# Mutating a minibinder against a Bacteroidales protein

The target is the carboxypeptidase regulatory-like domain-containing protein from a Bacteroidales bacterium.

Target sequence: MKHLIFISFILLLGGLSFSCRKPNPPKAVIITLDTSYKPMANVNVTVYAQPNGSYVDPNDKVLNLKETTDASGQARFEFKNEAIFNVKAEFGNPVTRQATGMIILKEDEEITKTLILR

Starting binder sequence: ADPDDDDDDAAAAAAAVRRRRRDRRWLLRRLAYLQYQQRVLDRFLRRVAARGGGGPASREVQRLLRQDRRQLRKDIDWLMRRLRDL

The predicted pose of the binder on its target:
Amino acid sequence: MKHLIFISFILLLGGLSFSCRKPNPPKAVIITLDTSYKPMANVNVTVYAQPNGSYVDPNDKVLNLKETTDASGQARFEFKNEAIFNVKAEFGNPVTRQATGMIILKEDEEITKTLILR
Amino acid sequence: ADPDDDDDDAAAAAAAVRRRRRDRRWLLRRLAYLQYQQRVLDRFLRRVAARGGGGPASREVQRLLRQDRRQLRKDIDWLMRRLRDL
Repeated sequence: MKHLIFISFILLLGGLSFSCRKPNPPKAVIITLDTSYKPMANVNVTVYAQPNGSYVDPNDKVLNLKETTDASGQARFEFKNEAIFNVKAEFGNPVTRQATGMIILKEDEEITKTLILR
Repeated sequence: ADPDDDDDDAAAAAAAVRRRRRDRRWLLRRLAYLQYQQRVLDRFLRRVAARGGGGPASREVQRLLRQDRRQLRKDIDWLMRRLRDL
């Protein structure tokens, strides 16, 4: 009886060891649409940190990642850590349409966020 | 017992309380923002559906927005769990 409980505990710890693989980095796909719901290419998407206590990666400097949406209106990002970030999408030079949002990033997940530029 | 050690423990406890209260306020603001975005998205989906432009492009847009609504629900649930754990 006690040996079965002890063996079960060891197997649980061993199972944790098998799960020591590095988790996949968080990923995000930002989808930009116009007010007619059409994908918008060439939108400048910025993902940036919002300073806050426990929910800012203490090892991050000011995070400021930028990508431009493709013909499908998609911009793809990969991140080092889980976090909560702001997202800004801007179209035009000078900027004529924009949108903002927020994303919550988790390891082993790819999130999708749709922004409608106005 | 060194009185300075007792003062350091009390200061650390007070700082921890202040940190938890700050984190709670920040999470509540984010929850409110996401709940607002949820209402906006729900209204938008209703408008798209009511227009009845049933072409492939409209169906694809609706699929993308429903996917975004699912992610938004997951994010709201995550924030609510974090708030319960504070």

Every structure and every effect on binding described here comes from prediction, not from laboratory measurement.

1. The starting binder, our first reference, receives glutamine in place of Arg19 and glutamate in place of Leu79. Arg19, on helix 1, has no stable partner, while Leu79, on helix 2, rests against the target's Ile104. The pair renders the binder less potent in prediction, and no reliable bound arrangement emerges. Putting a charge against a hydrophobic strand residue is the likelier cause, although neither mutation is tested alone.

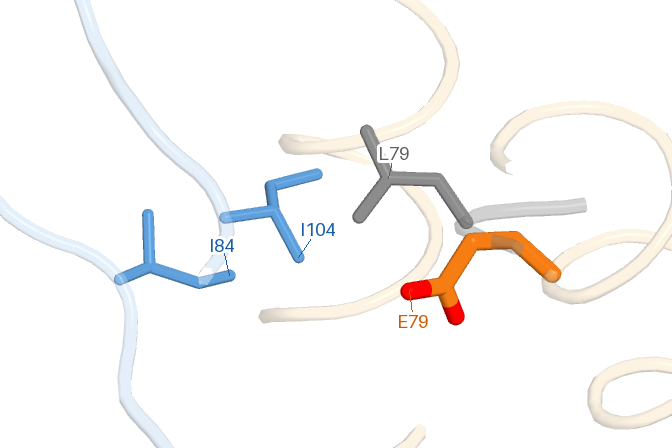
Glutamate in place of Leu79 near the target's Ile84 and Ile104, with the old side chain gray, the new one orange and target residues blue. Each close-up shows one of several predicted models, with close polar atoms joined by dashes; the text goes by what most predictions agree on, which may be fewer bonds.

2. Arginine goes in place of Trp26 and tyrosine in place of Asp75. Trp26 hydrogen-bonds to the target's Asn52 and lies against Ile84; Asp75 touches the target's Ile104 and forms a salt bridge with Lys106. Once these mutations are introduced, the modelled interaction weakens. The binder's placement becomes uncertain, and either the lost aromatic ring or the lost acid could be responsible.

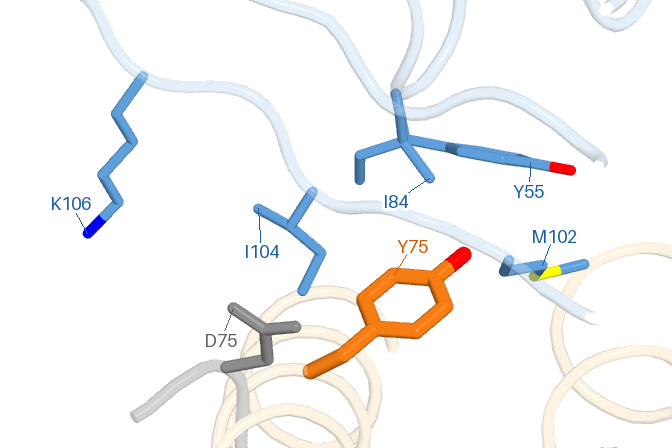
Tyrosine in place of Asp75, with the target's Tyr55, Ile84, Met102, Ile104 and Lys106.

3. Alanine goes in place of Asp68, which sits on helix 2 against the target's Lys113 and Thr114 and hydrogen-bonds to the Thr114 backbone. Predicted target engagement is reduced relative to the reference. No dependable complex forms, probably because a methyl group cannot supply the hydrogen bond that ties the helix to this strand.

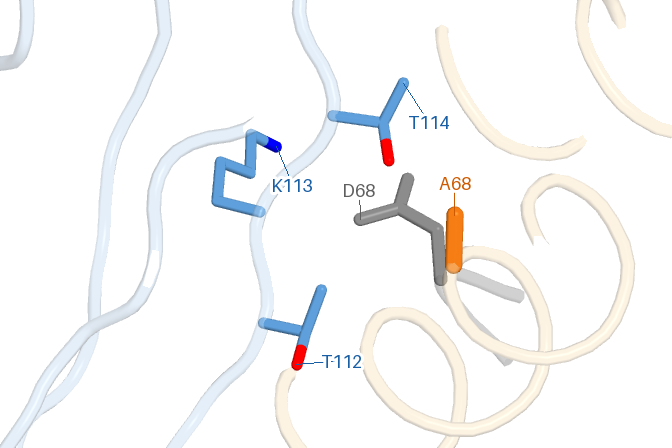
Alanine in place of Asp68, with the target's Thr112, Lys113 and Thr114.

4. Proline goes in place of Asp5 and methionine in place of Phe44, both in helix 1. Asp5 has no lasting contact, and Phe44 leans on the target's Tyr37. The prediction is a probable large improvement, and this design becomes the reference. Met44 lies against the target's Ile116, while the binder's Trp26 gains contact with Gln50 and a hydrogen bond to the Pro51 backbone. Pro5 finds no partner, so a better fit by the flexible methionine is plausible but unproven.

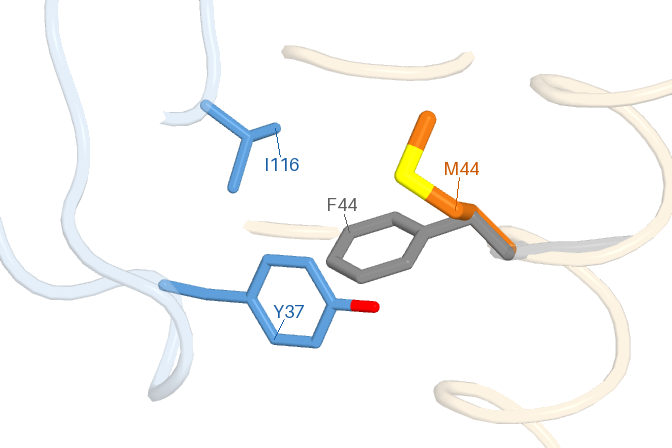
Methionine in place of Phe44, with the target's Tyr37 and Ile116.

5. Methionine goes in place of Gln71, a helix 2 residue resting on the target's Ile111. In silico, this should lower affinity sharply. The binder no longer settles convincingly on the target. Methionine would seem a natural neighbor for isoleucine, so the known contact does not explain the loss.

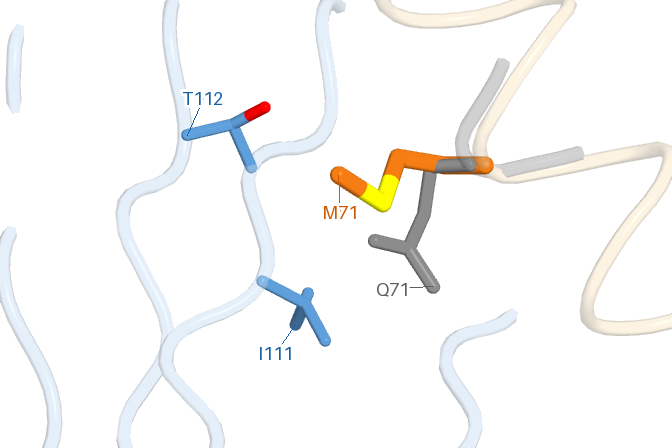
Methionine in place of Gln71, with the target's Ile111 and Thr112.

6. Threonine goes in place of Arg22, which grazes the target's Asn52, and glutamine in place of Asp68, which holds the target's Lys113 and Thr114. As far as predicted binding goes, the pair is strongly detrimental. Thr22 has no stable partner. Gln68 keeps the backbone hydrogen bond and touches Lys113 but no longer nestles against Thr114, and the binder's Trp26 loses its bond to Pro51. The longer, neutral side chain may fit poorly, though Thr22 could share the blame.

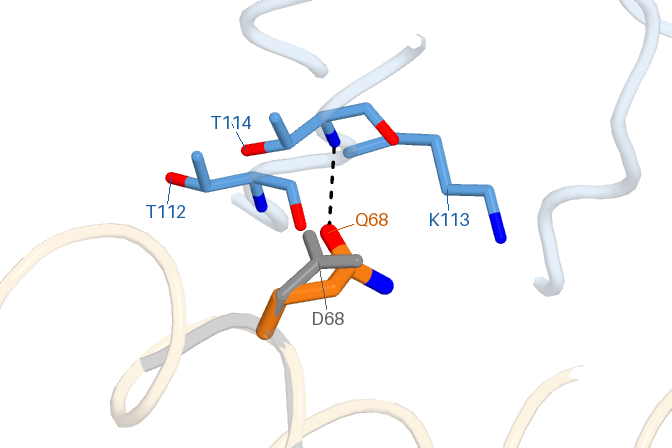
Glutamine in place of Asp68, with the target's Thr112, Lys113 and Thr114.

7. Asparagine goes in place of Asp75, which in this reference lies against the target's Ile104. The mutation renders the binder far less potent in prediction, and its position on the target is unresolved. The two side chains are almost the same size, which points to charge. The target's Lys106 is nearby, although the reference has no steady salt bridge to it.

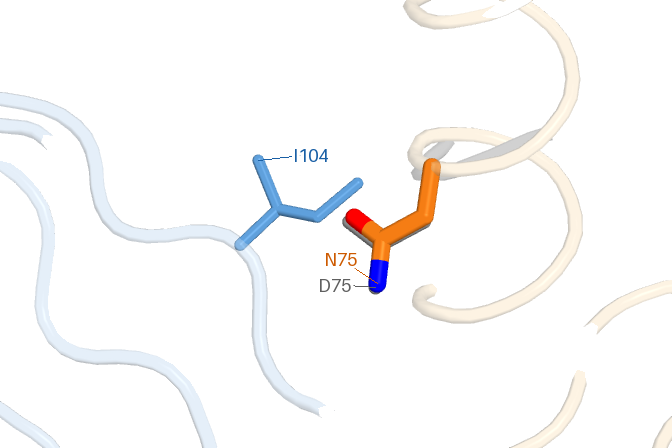
Asparagine in place of Asp75, with the target's Ile104.

8. On helix 1, alanine goes in place of Leu34, which touches the target's Met102, and glutamate in place of the binder's Gln37, which has no regular partner. Once both are introduced, the computed interaction strengthens, giving a new reference. Ala34 only brushes Met102, but Glu37 forms a salt bridge with the target's Lys113. The binder's Asp68 adds a hydrogen bond to Thr114, while its Trp26 loses the one to Pro51. The new charge pair is an attractive explanation, but the smaller alanine may also help the helix settle.

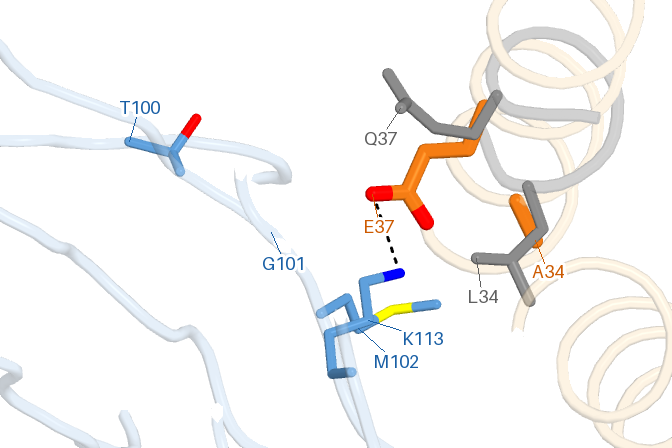
Glutamate in place of Gln37 and alanine in place of Leu34, with the target's Thr100, Gly101, Met102 and Lys113.

9. Glutamate goes in place of Asp7, which lies near the binder's N-terminus without holding the target. Predicted engagement is comparable to that of the reference, which stays. Glu7 also makes no lasting contact, as one might expect from exchanging acids away from the interface.

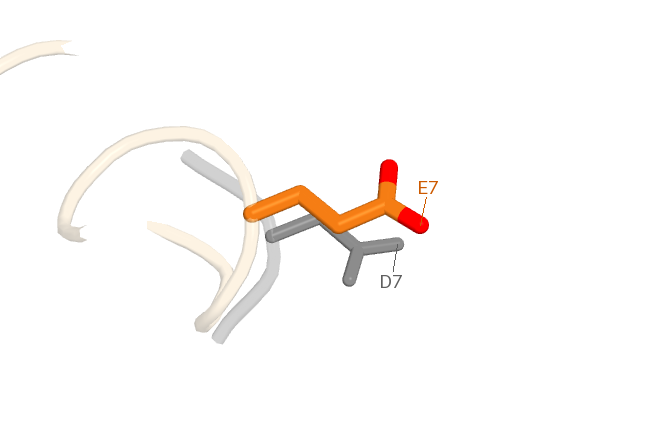
Glutamate in place of Asp7, with no target residue close enough to draw.

10. Asparagine again goes in place of Asp75, still beside the target's Ile104, now in the reference carrying Ala34 and Glu37. The prediction is a probable impairment. This time Asn75 visibly keeps the Ile104 contact. Since that contact survives, the negative charge again seems to be what matters.

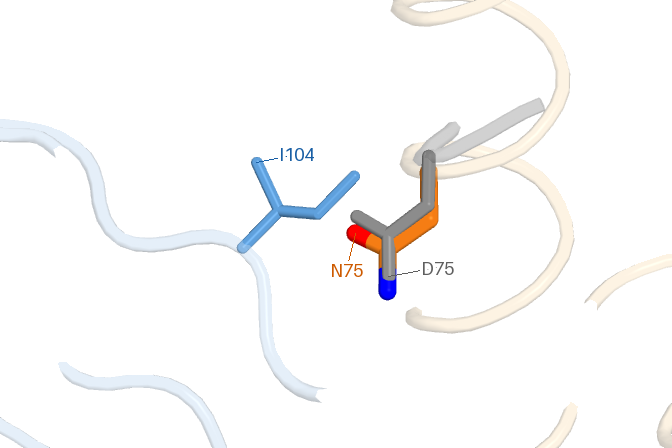
Asparagine in place of Asp75, beside the target's Ile104.

11. Isoleucine goes in place of both Leu28 and Leu64. Leu28 has no stable target contact, while Leu64, on helix 2, meets the target's Ile31. In silico, these mutations should lower affinity. Ile28 remains unengaged, Ile64 meets the target's Thr114 instead of Ile31, and the binder's Lys74 gains a salt bridge to Glu109. Isoleucine branches closer to the backbone and favors helices less than leucine, so either position could contribute.

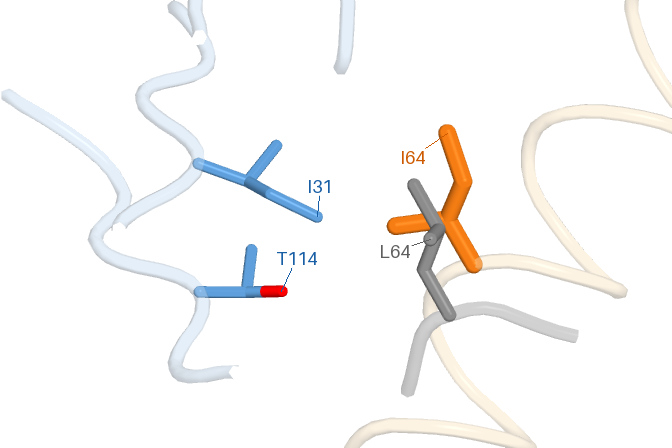
Isoleucine in place of Leu64, with the target's Ile31 and Thr114.

12. Glutamate goes in place of Asp68, which touches the target's Lys113 and hydrogen-bonds to both the backbone and side chain of Thr114. For predicted binding, this is strongly detrimental. Glu68 keeps the backbone bond and gains a salt bridge with Lys113, and the binder's Tyr33 gains a bond to the Thr100 backbone, but the bond to the Thr114 side chain disappears. Together with alanine and glutamine, this suggests that the site needs aspartate's exact reach, which extra contacts do not replace.

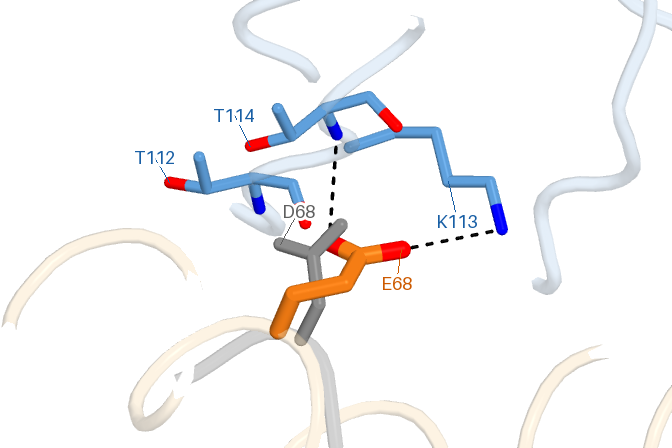
Glutamate in place of Asp68, with the target's Thr112, Lys113 and Thr114.

13. Aspartate goes in place of Met44, which lies against the target's Ile116. This renders the binder more potent in prediction, and it becomes the reference. Asp44 still touches Ile116, contacts and hydrogen-bonds to the target's Tyr37, and forms a salt bridge with Arg118. The binder's Asp23 and Tyr33 also gain hydrogen bonds to Ser54 and Thr100, respectively. A site that first held hydrophobic residues apparently offers polar partners that neither phenylalanine nor methionine could use.

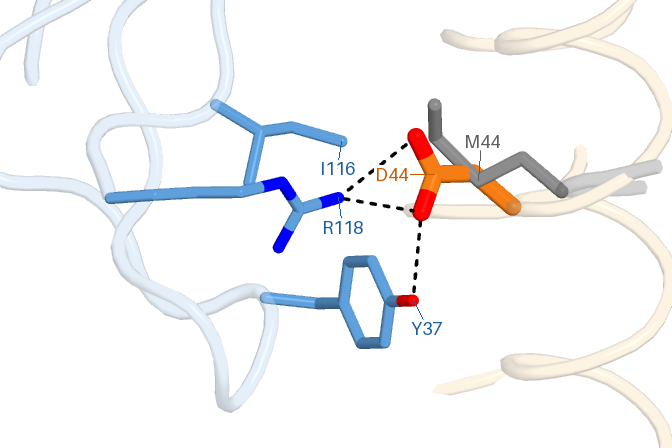
Aspartate in place of Met44, with the target's Tyr37, Ile116 and Arg118.

14. Asparagine goes in place of the unengaged Asp6, and glutamate in place of Asp68, still bonded to the target's Thr114. Once they are introduced, the modelled interaction weakens. Asn6 finds no partner. Glu68 again trades the Thr114 side-chain bond for a Lys113 salt bridge, and the binder's Leu65 lifts off Thr114. Given round 12, the longer acid is the likely cause.

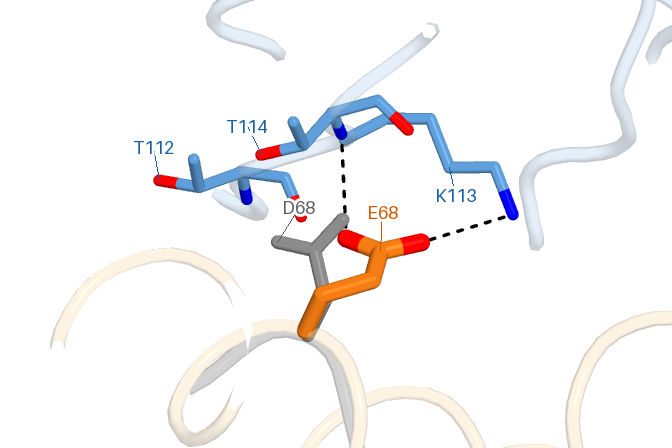
Glutamate in place of Asp68, beside the target's Thr112, Lys113 and Thr114.

15. Asparagine goes in place of Asp6 and arginine in place of Asp77, neither of which holds the target. Predicted engagement is about level with the reference, which is kept. Neither new residue gains a partner, and the binder's Gln71 loses contact with Ile111 at little apparent cost. Asn6 thus seems harmless, which supports blaming Glu68 in round 14.

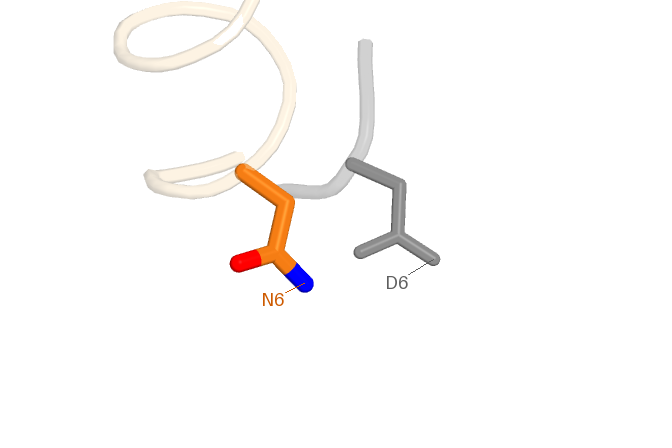
Asparagine in place of Asp6, with the old binder overlaid on the new pose and no target residue close enough to draw.

16. Arginine goes in place of Asp23, a helix 1 residue hydrogen-bonded to the backbone and side chain of the target's Ser54. The prediction is a probable wash, so the reference stands. Arg23 has no stable partner, and the binder's Trp26 leaves Asn52 while its Arg30 gains contact with Ile84. The bonds to this target loop may be worth little, or the new contact may offset them.

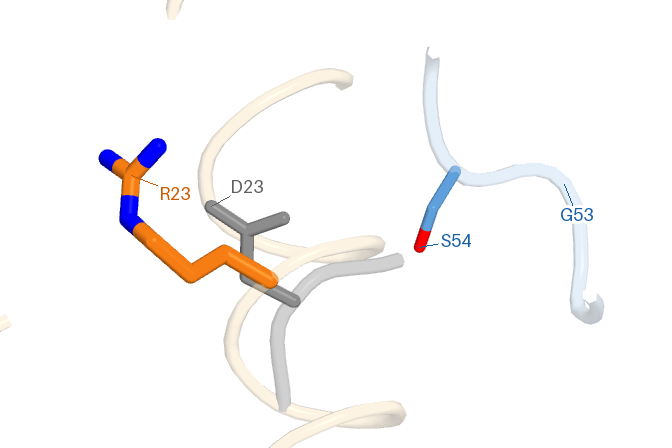
Arginine in place of Asp23, with the target's Gly53 and Ser54.

The best design overall comes from round 13. It carries Pro5, Ala34, Glu37 and Asp44, and is predicted to bind far better than the starting binder, with a confidently modelled interface.

Final binder sequence: ADPDPDDDDAAAAAAAVRRRRRDRRWLLRRLAYAQYEQRVLDRDLRRVAARGGGGPASREVQRLLRQDRRQLRKDIDWLMRRLRDL

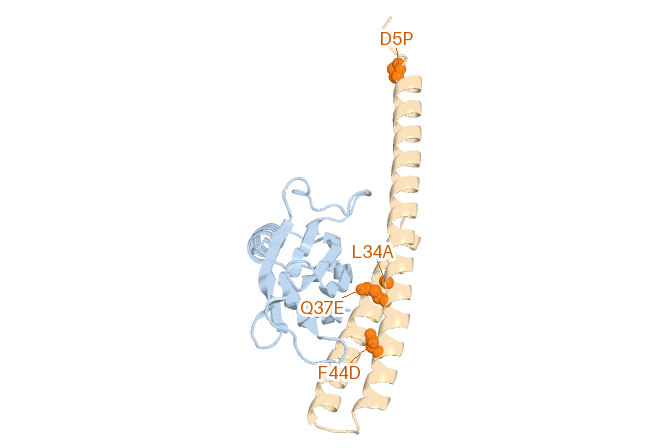
The whole final complex, with the target pale blue, the binder pale orange and side chains that differ from the start as orange spheres.

For this target, the predictions favor well-placed acids among hydrophobic contacts. The binder's position 68 needs aspartate, hydrogen-bonded to the target's Thr114, and position 75 prefers aspartate near Ile104 and Lys106. Aspartate at 44 suits the target's Tyr37 and Arg118, and glutamate at 37, tested only with Ala34, pairs with Lys113.

Around these, the predictions favor keeping the binder's Gln71 over methionine. With less certainty, since each changed only alongside another residue, they favor Trp26 against the target's Ile84, Leu64 against Ile31 and Leu79 against Ile104. The binder's Tyr33 and Trp78 also line the interface but are untested, while its positions 6, 7, 23 and 77 appear tolerant. The changes to avoid are lengthening or trimming Asp68, neutralizing Asp75, and probably putting a charge in place of Trp26 or Leu79.